# An antibody Fv against a bacterial thioredoxin-like fold protein

The target, a bacterial thioredoxin-like fold domain-containing protein: MEPHEKATQDCLAIEDDGAALACLKKVIEQYSDSDSCRPKLVLLVQEGCMPCKEEAALHKDDIARGIVQKISVNSSEGFAIAKKNDIFRIPSLLLLDCHDNLIMPV

The starting Fv: VH: QVQLVQSGAEVKKPGSSVKVSCKASGGNSKNRVYSWVRQAPGQGLEWMGGILRELGITNYAQKFQGRVTITADESSAYMELSSLRSEDTAVYYCATRDPFDAYLALLYWGQGTLVTVSS VL: DIQMTQSPSTLSASVGDRVTITCRASQNVRKFLAWYQQKPGKAPNLLIYKASSLQTGVPSRFSGSGSGTEFTLTISSLQPDDLATYYCQQSNRRLTFGQGTKVEVK

Backbone model:
Amino acid sequence: MEPHEKATQDCLAIEDDGAALACLKKVIEQYSDSDSCRPKLVLLVQEGCMPCKEEAALHKDDIARGIVQKISVNSSEGFAIAKKNDIFRIPSLLLLDCHDNLIMPV
Amino acid sequence: QVQLVQSGAEVKKPGSSVKVSCKASGGNSKNRVYSWVRQAPGQGLEWMGGILRELGITNYAQKFQGRVTITADESSAYMELSSLRSEDTAVYYCATRDPFDAYLALLYWGQGTLVTVSS
Amino acid sequence: DIQMTQSPSTLSASVGDRVTITCRASQNVRKFLAWYQQKPGKAPNLLIYKASSLQTGVPSRFSGSGSGTEFTLTISSLQPDDLATYYCQQSNRRLTFGQGTKVEVK
């Protein structure tokens, strides 16, 4: 088991959603300069979506810091992530592996 | 405040296809996710698949992959099930979520459509 | 697909009893779990979302708890109107229902 995988699993065991998310954000920063495959937090959004703007505002600082990647499903990358992982809801905050496979929705 | 009205009951022969429609009114149509759920007589609920309307992103339960096609337009969703067998006799529901819920709890349900498959 | 297993399949109880229904997921679904009530001839009715959040208009005798792989629906004091079949449903990846629990009068 890769170190980032164990750290991610430890975060996901935390019952409080806010604490679990804070834990995951630290894992992402800790492994950001590694050559190894690392997890990502992706906020999928859609153009003209007011709930998306509200959700992005909740994560504004983390988006600015690059901890959460805001990606539009109207882009080829965002559409591919959504299609690959059968994402129904927009907006969605997603924990992905480095191959854009869904680990779980956050 | 979403109302879902489904097409009427159908009687089909084995091997044929059925297409059930679900017209939505009220609520915010952006980001609407339709799900199709069936229930055979005396049996439990079975999710078949769903569609995120605006983008056409679909997913299907593994059991129905290859036999079910879900589509949608501005006001309606459609579910087509092919190669019908007697085991497909069921009430078919469309359902949708609260439009701003982060998770897919199915709040609004159609009235159901009975599809009977018999020789 | 994530398998959802309810227990018991059938439950006989008297009015006033505390009723407990459990739901087990084959994989971690965090808090992405809903509970539904269904009466004969009618569409299901949403009771609980996000494992423990009570849907508007649902009586407070209903409660949900759990996270991860084990979840519980509790009716603190069974009423005649509560005699129905109950389903759990995960929404972590796709949607999967449990097989149902029928609550009957003893």

The site centered on the target loop from Asp86 to Ile90. Binder residues carry H: or L: for the heavy or light chain, target residues have no prefix, and numbering is sequential along each chain. Phe88 lay among H:Val33, H:Trp47, H:Leu52, H:Asn59, H:Leu104 and L:Leu95. Nearby, CDR-H2 reached Phe79, CDR-H3 met Pro51, and the light chain engaged Asp17, Met104 and Pro105. All structures and binding effects here were computed, not observed.

## The heavy-chain loops and light-chain rim

The first candidate, H:Ile57Leu, did essentially nothing to predicted binding. Leucine kept the contact with Phe79 and added Ala82 and Lys83, but H:Trp47 and H:Leu52 lost Phe88, perhaps offsetting the gain. The starting design was retained.

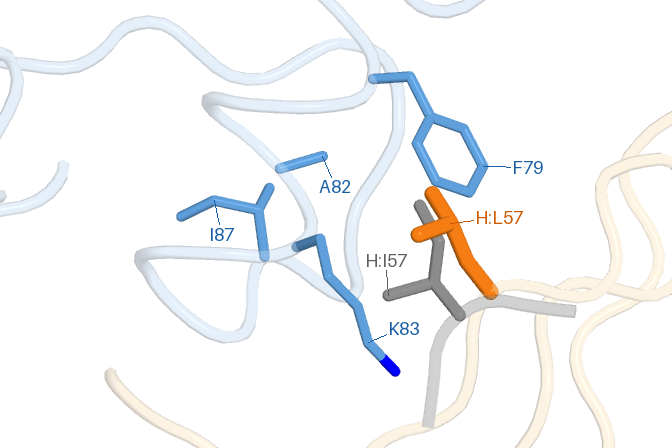
H:Ile57Leu beside Phe79, Ala82 and Lys83, with the old side chain gray, the new one orange and target residues blue. Only one of the repeated predictions is pictured each time, with dashes for its possible hydrogen bonds; the discussion ignores those that don't recur across predictions.

With H:Ala102Arg, the expected result was improved binding. Arginine preserved alanine's backbone hydrogen bond to Arg89 while adding a salt bridge to Glu55 and a hydrogen bond to the Val106 backbone. Its reach and charge apparently outweighed a lost salt bridge between L:Arg94 and Asp86. This became the best design so far.

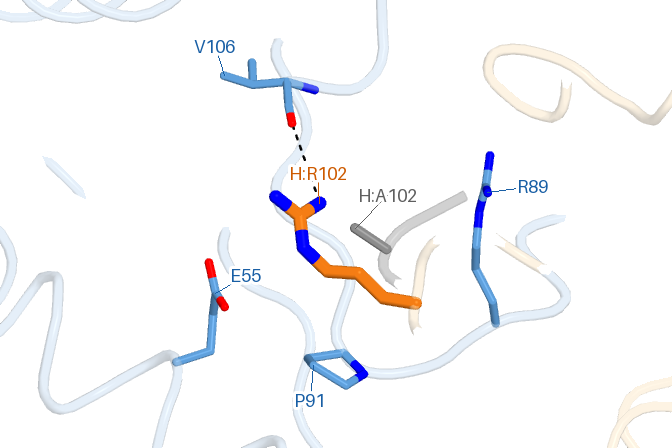
H:Ala102Arg with Glu55, Arg89 and Val106.

Predicted affinity for L:Lys31Ser was improved, and the replacement was carried forward. Both residues only grazed Asp17, so local contacts did not explain the gain. Elsewhere, H:Asn31 gained a hydrogen bond to Gln46, and H:Phe100 settled against Gln46 and Ile90.

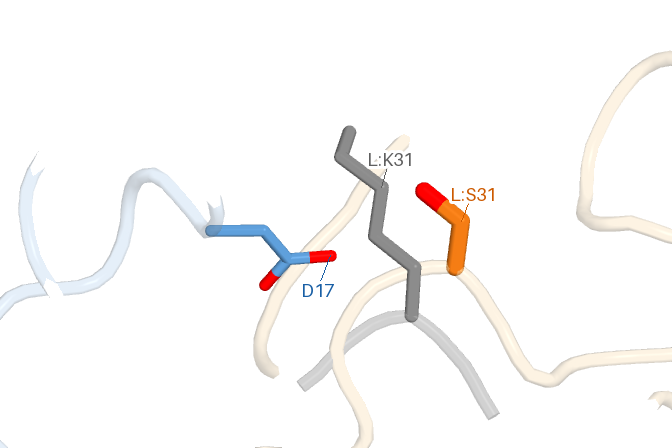
L:Lys31Ser near Asp17.

Relative to the best design so far, H:Thr58Ile reduced modelled binding and was dropped. Neither residue made much contact with Asp86. The effect may have been indirect, since the flanking H:Ile57 and H:Asn59 lost their packing against Phe79 and Asp86, respectively.

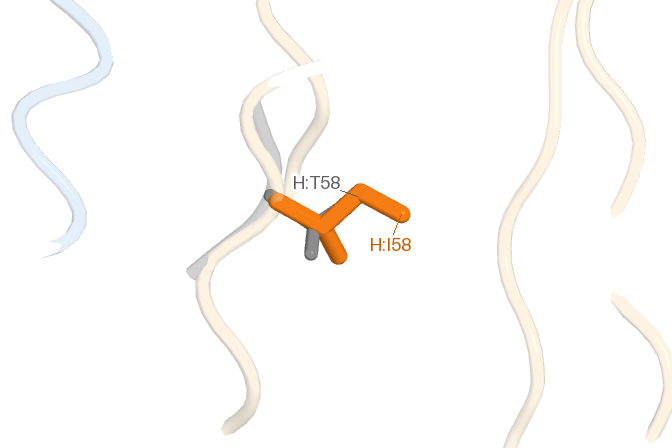
H:Thr58Ile, with no target residue close enough to draw.

Taking on H:Glu54Asp/L:Arg93Leu left expected binding about the same, and neither replacement was kept. The shorter aspartate lost a hydrogen bond to Gln46, and leucine lost one to the Ile103 backbone. These bonds were perhaps dispensable, or offset by H:Arg102 regaining its bond to Val106.

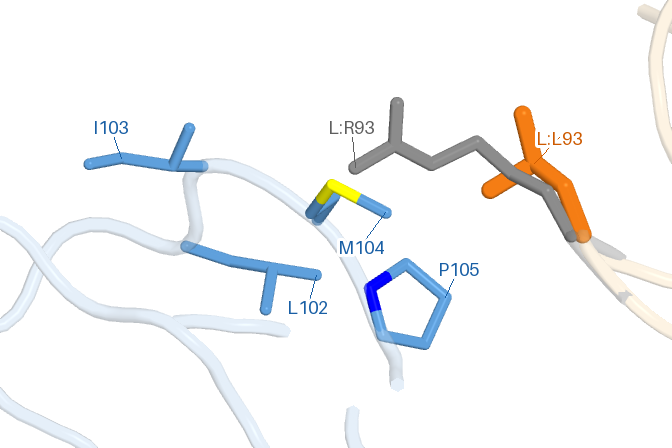
L:Arg93Leu beside Ile103, Met104 and Pro105.

## CDR-H3 and the light chain around Arg89

Computed affinity for H:Phe100Gln/L:Arg93Leu was compromised, and the pair was discarded. The aromatic ring had touched Gln46, Cys49, Pro51 and Ile90, whereas glutamine kept only Pro51. Leucine again gave up the Ile103 bond. Because the previous candidate had tolerated that replacement, the missing ring was the likelier cause, although it was not tested alone.

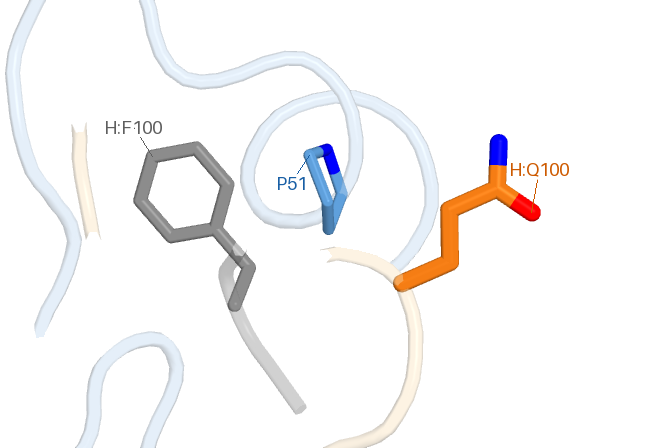
H:Phe100Gln near Pro51, with the old binder superimposed on the new pose.

H:Arg102Lys/H:Leu104Gln sharply reduced predicted binding and was rejected. Lysine retained the positive charge but lost both the Glu55 salt bridge and the backbone bond to Arg89. Glutamine stayed against Arg89 without leucine's contact with Phe88. Either replacement, or both, could have been responsible.

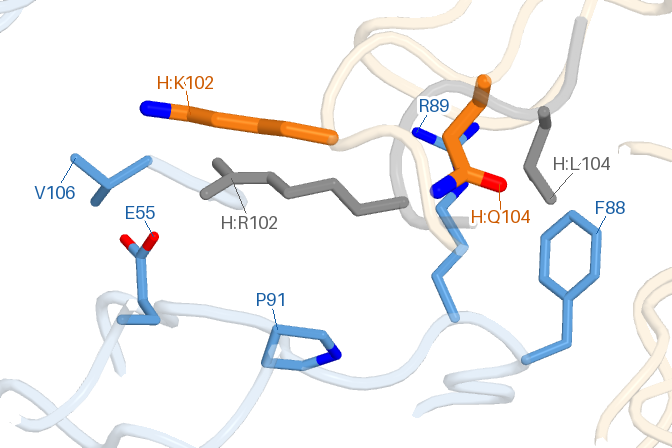
H:Arg102Lys/H:Leu104Gln with Glu55, Phe88 and Arg89.

When the binder took on H:Leu104Asp/L:Asn92Leu, modelled binding improved. Aspartate traded the Phe88 contact for a salt bridge with Arg89. In CDR-L3, where asparagine had only skimmed the target, leucine lay against Met104 and Pro105 and bonded to Arg89 through its backbone. Charge pairing and nonpolar burial were both plausible contributors, and the two replacements entered the best design so far together.

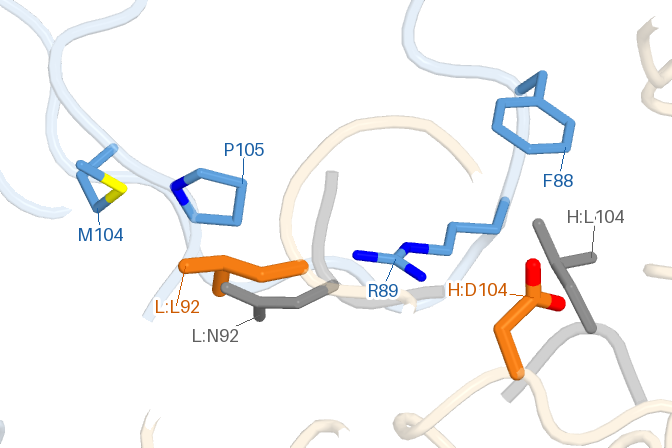
H:Leu104Asp/L:Asn92Leu with Phe88, Arg89, Met104 and Pro105.

Predicted affinity for H:Asp104Gln was essentially unaltered, so aspartate stayed. Glutamine still rested against Arg89, with a hydrogen bond replacing the salt bridge. A neutral polar partner thus seemed sufficient, which also cast suspicion on lysine in the earlier H:Arg102Lys/H:Leu104Gln pair.

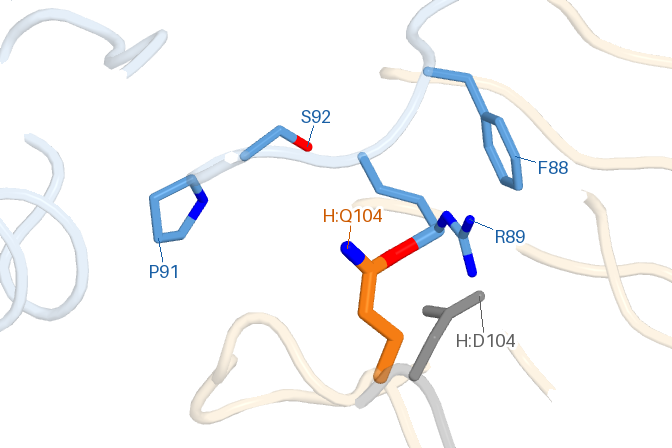
H:Asp104Gln beside Phe88, Arg89 and Pro91.

L:Leu92Val did little to computed binding and was not adopted. Valine maintained contact with Met104 and Pro105, although the backbone bond to Arg89 disappeared, as did the bond from L:Arg93 to Ile103. Nonpolar coverage may have mattered more than those bonds, though new bonds from L:Arg30 to the Leu12 and Ile14 backbones could have compensated.

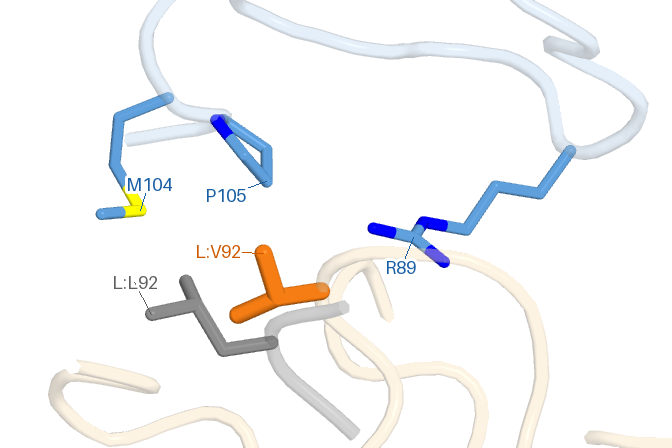
L:Leu92Val with Arg89, Met104 and Pro105.

With L:Phe32Leu, the expected result was a large loss of binding, so phenylalanine remained. Its ring had rested on Val106, whereas leucine found no steady contact, and H:Arg102 also lost its Val106 bond. Hydrophobicity without the ring's size and shape was apparently insufficient.

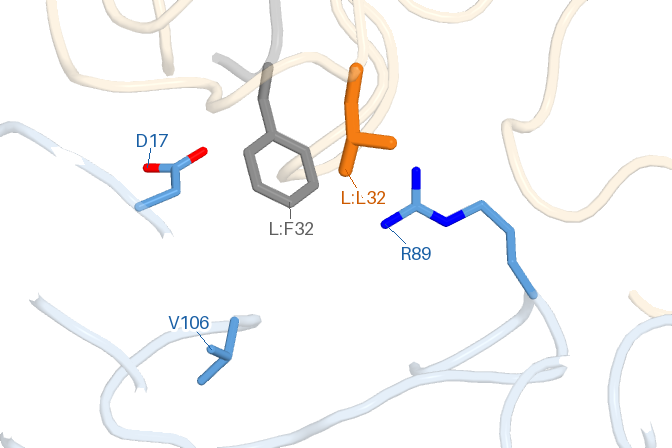
L:Phe32Leu with Asp17, Arg89 and Val106.

Modelled affinity for L:Leu92Gln was severely compromised, and leucine was kept. Glutamine touched Met104 but exchanged packing against Pro105 for a hydrogen bond to that residue's backbone. The Arg89 bond and the neighboring Ile103 bond vanished too, yet valine had tolerated those losses. The comparison suggested that a polar amide was poorly suited to this nonpolar patch.

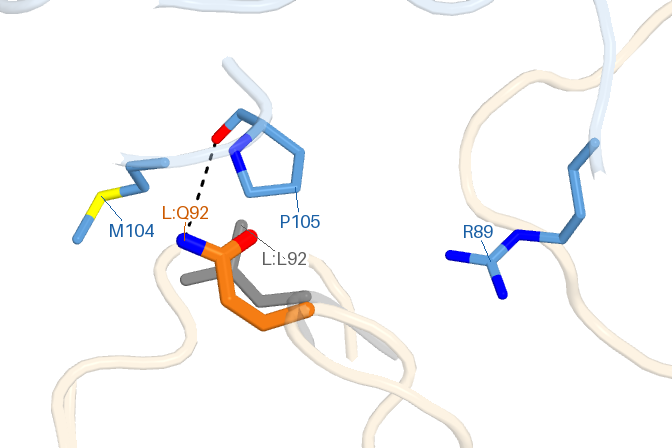
L:Leu92Gln with Arg89, Met104 and Pro105.

L:Ser91Ile lowered predicted binding and was set aside. Serine's backbone had hydrogen-bonded to Arg89, which isoleucine scarcely contacted. The bulkier, branched side chain may have disturbed that geometry, and gains elsewhere, including a salt bridge from L:Arg94 to Asp86, did not make up the difference.

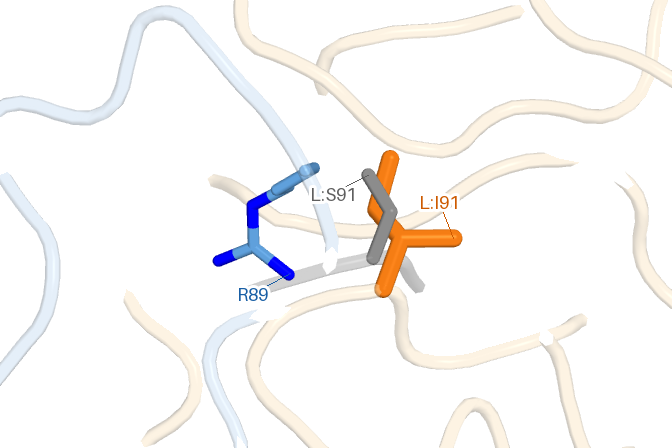
L:Ser91Ile near Arg89.

## CDR-H2 and the Phe88 pocket

Introducing H:Ile57Met brought an expected loss of binding, so isoleucine stayed. Methionine kept Phe79 and Ala82 and reached Lys83 and Phe88, but left Asp86. H:Asn59 also lost its hydrogen bond to the Asp86 backbone. That bond had survived the earlier leucine replacement, which might explain why only leucine was tolerated.

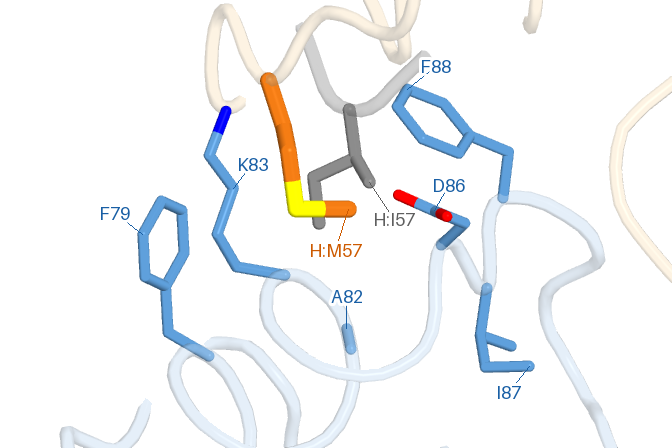
H:Ile57Met with Phe79, Ala82, Lys83, Asp86 and Phe88.

Computed affinity for H:Gly50Ile/L:Ser91Glu was greatly diminished, and the pair was rejected. Isoleucine pressed against Phe88, which glycine had hardly reached, while glutamate lost the backbone bond to Arg89 and formed no salt bridge in return. H:Lys30 also parted from Gln46, Gly48 and Cys49. Added bulk at either position may have shifted the binder.

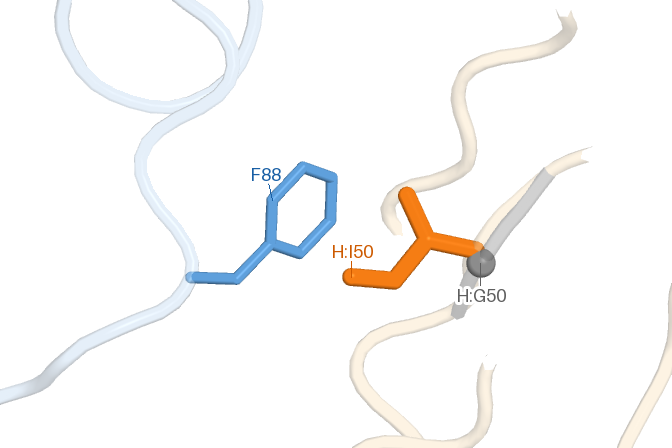
H:Gly50Ile near Phe88, with the old binder superimposed on the new pose.

H:Leu52Phe strongly reduced modelled binding and was dropped. Both side chains contacted Phe88 and Ile90, so the ring added no new partner. Meanwhile, CDR-H1 lost contacts with Gly48 and Cys49, suggesting that the larger residue was accommodated at that loop's expense.

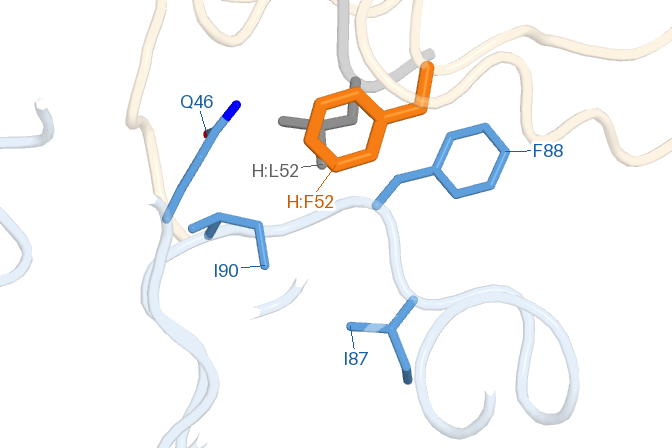
H:Leu52Phe with Gln46, Phe88 and Ile90.

## CDR-L1 and the acidic edge

With H:Arg97Pro/L:Arg30Ser, the predicted result was weaker binding, and both arginines were retained. Proline removed a hydrogen bond to the Ile90 backbone. Serine replaced the Asp17 salt bridge with a hydrogen bond and no longer reached Glu15, Pro105 or Val106. The costs of the two replacements could not be separated.

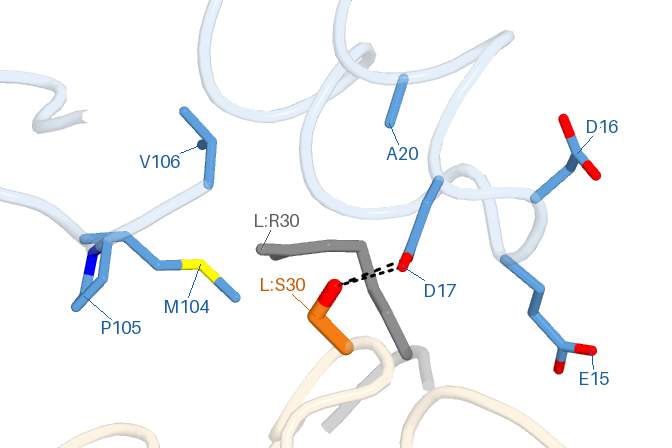
L:Arg30Ser with Glu15, Asp17, Pro105 and Val106.

Expected affinity for L:Ser31Phe was severely compromised, so serine stayed. By this stage serine hydrogen-bonded to Asp17, whereas phenylalanine lay against Glu15 and Asp17. The ring probably shielded these carboxylates from water without offering a polar partner.

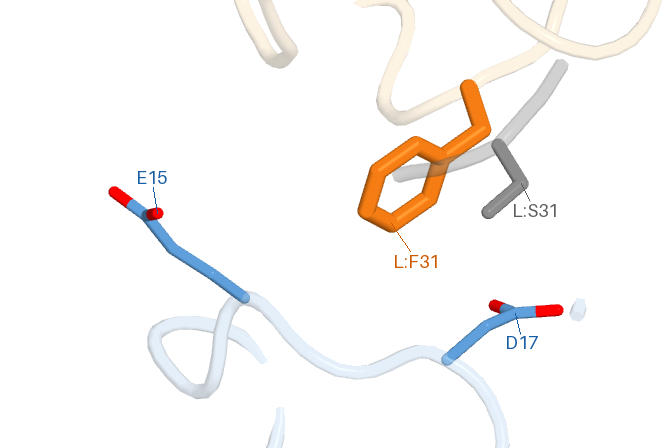
L:Ser31Phe beside Glu15 and Asp17.

## The whole interface

The overall best design carried H:Ala102Arg/H:Leu104Asp/L:Lys31Ser/L:Asn92Leu and was predicted to bind far better than the start, with a confidently modelled interface.

Its sequence: VH: QVQLVQSGAEVKKPGSSVKVSCKASGGNSKNRVYSWVRQAPGQGLEWMGGILRELGITNYAQKFQGRVTITADESSAYMELSSLRSEDTAVYYCATRDPFDRYDALLYWGQGTLVTVSS VL: DIQMTQSPSTLSASVGDRVTITCRASQNVRSFLAWYQQKPGKAPNLLIYKASSLQTGVPSRFSGSGSGTEFTLTISSLQPDDLATYYCQQSLRRLTFGQGTKVEVK

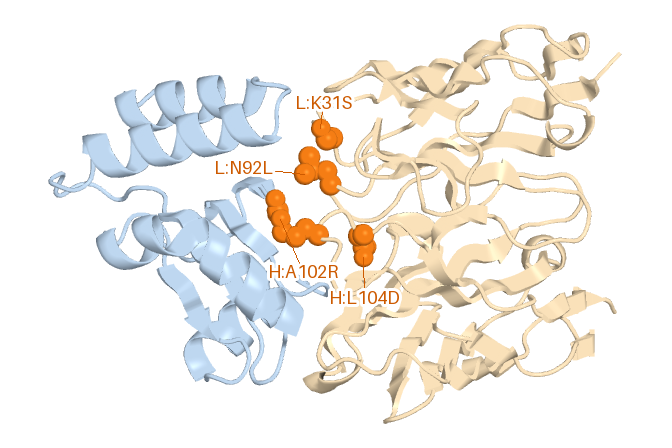
The final complex, with the target pale blue, the binder pale orange and the replaced side chains as orange spheres.

The predictions favored a snug nonpolar enclosure for Phe88, with leucine at H:52, and isoleucine or leucine nearby at H:57 against Phe79. Around Arg89 they favored serine at L:91 and aspartate or glutamine at H:104. Farther out, they preferred arginine at H:102 for Glu55, leucine or valine at L:92 for Met104 and Pro105, phenylalanine at L:32 for Val106, and a small polar residue at L:31 beside Asp17. Support for keeping H:Gly50, H:Arg97, H:Phe100 and L:Arg30 came only from paired replacements.

The predictions argued against extra bulk at H:52, H:58 or L:91, methionine at H:57, a polar amide at L:92, removal of the ring at L:32, and an aromatic residue at L:31 facing the acidic edge.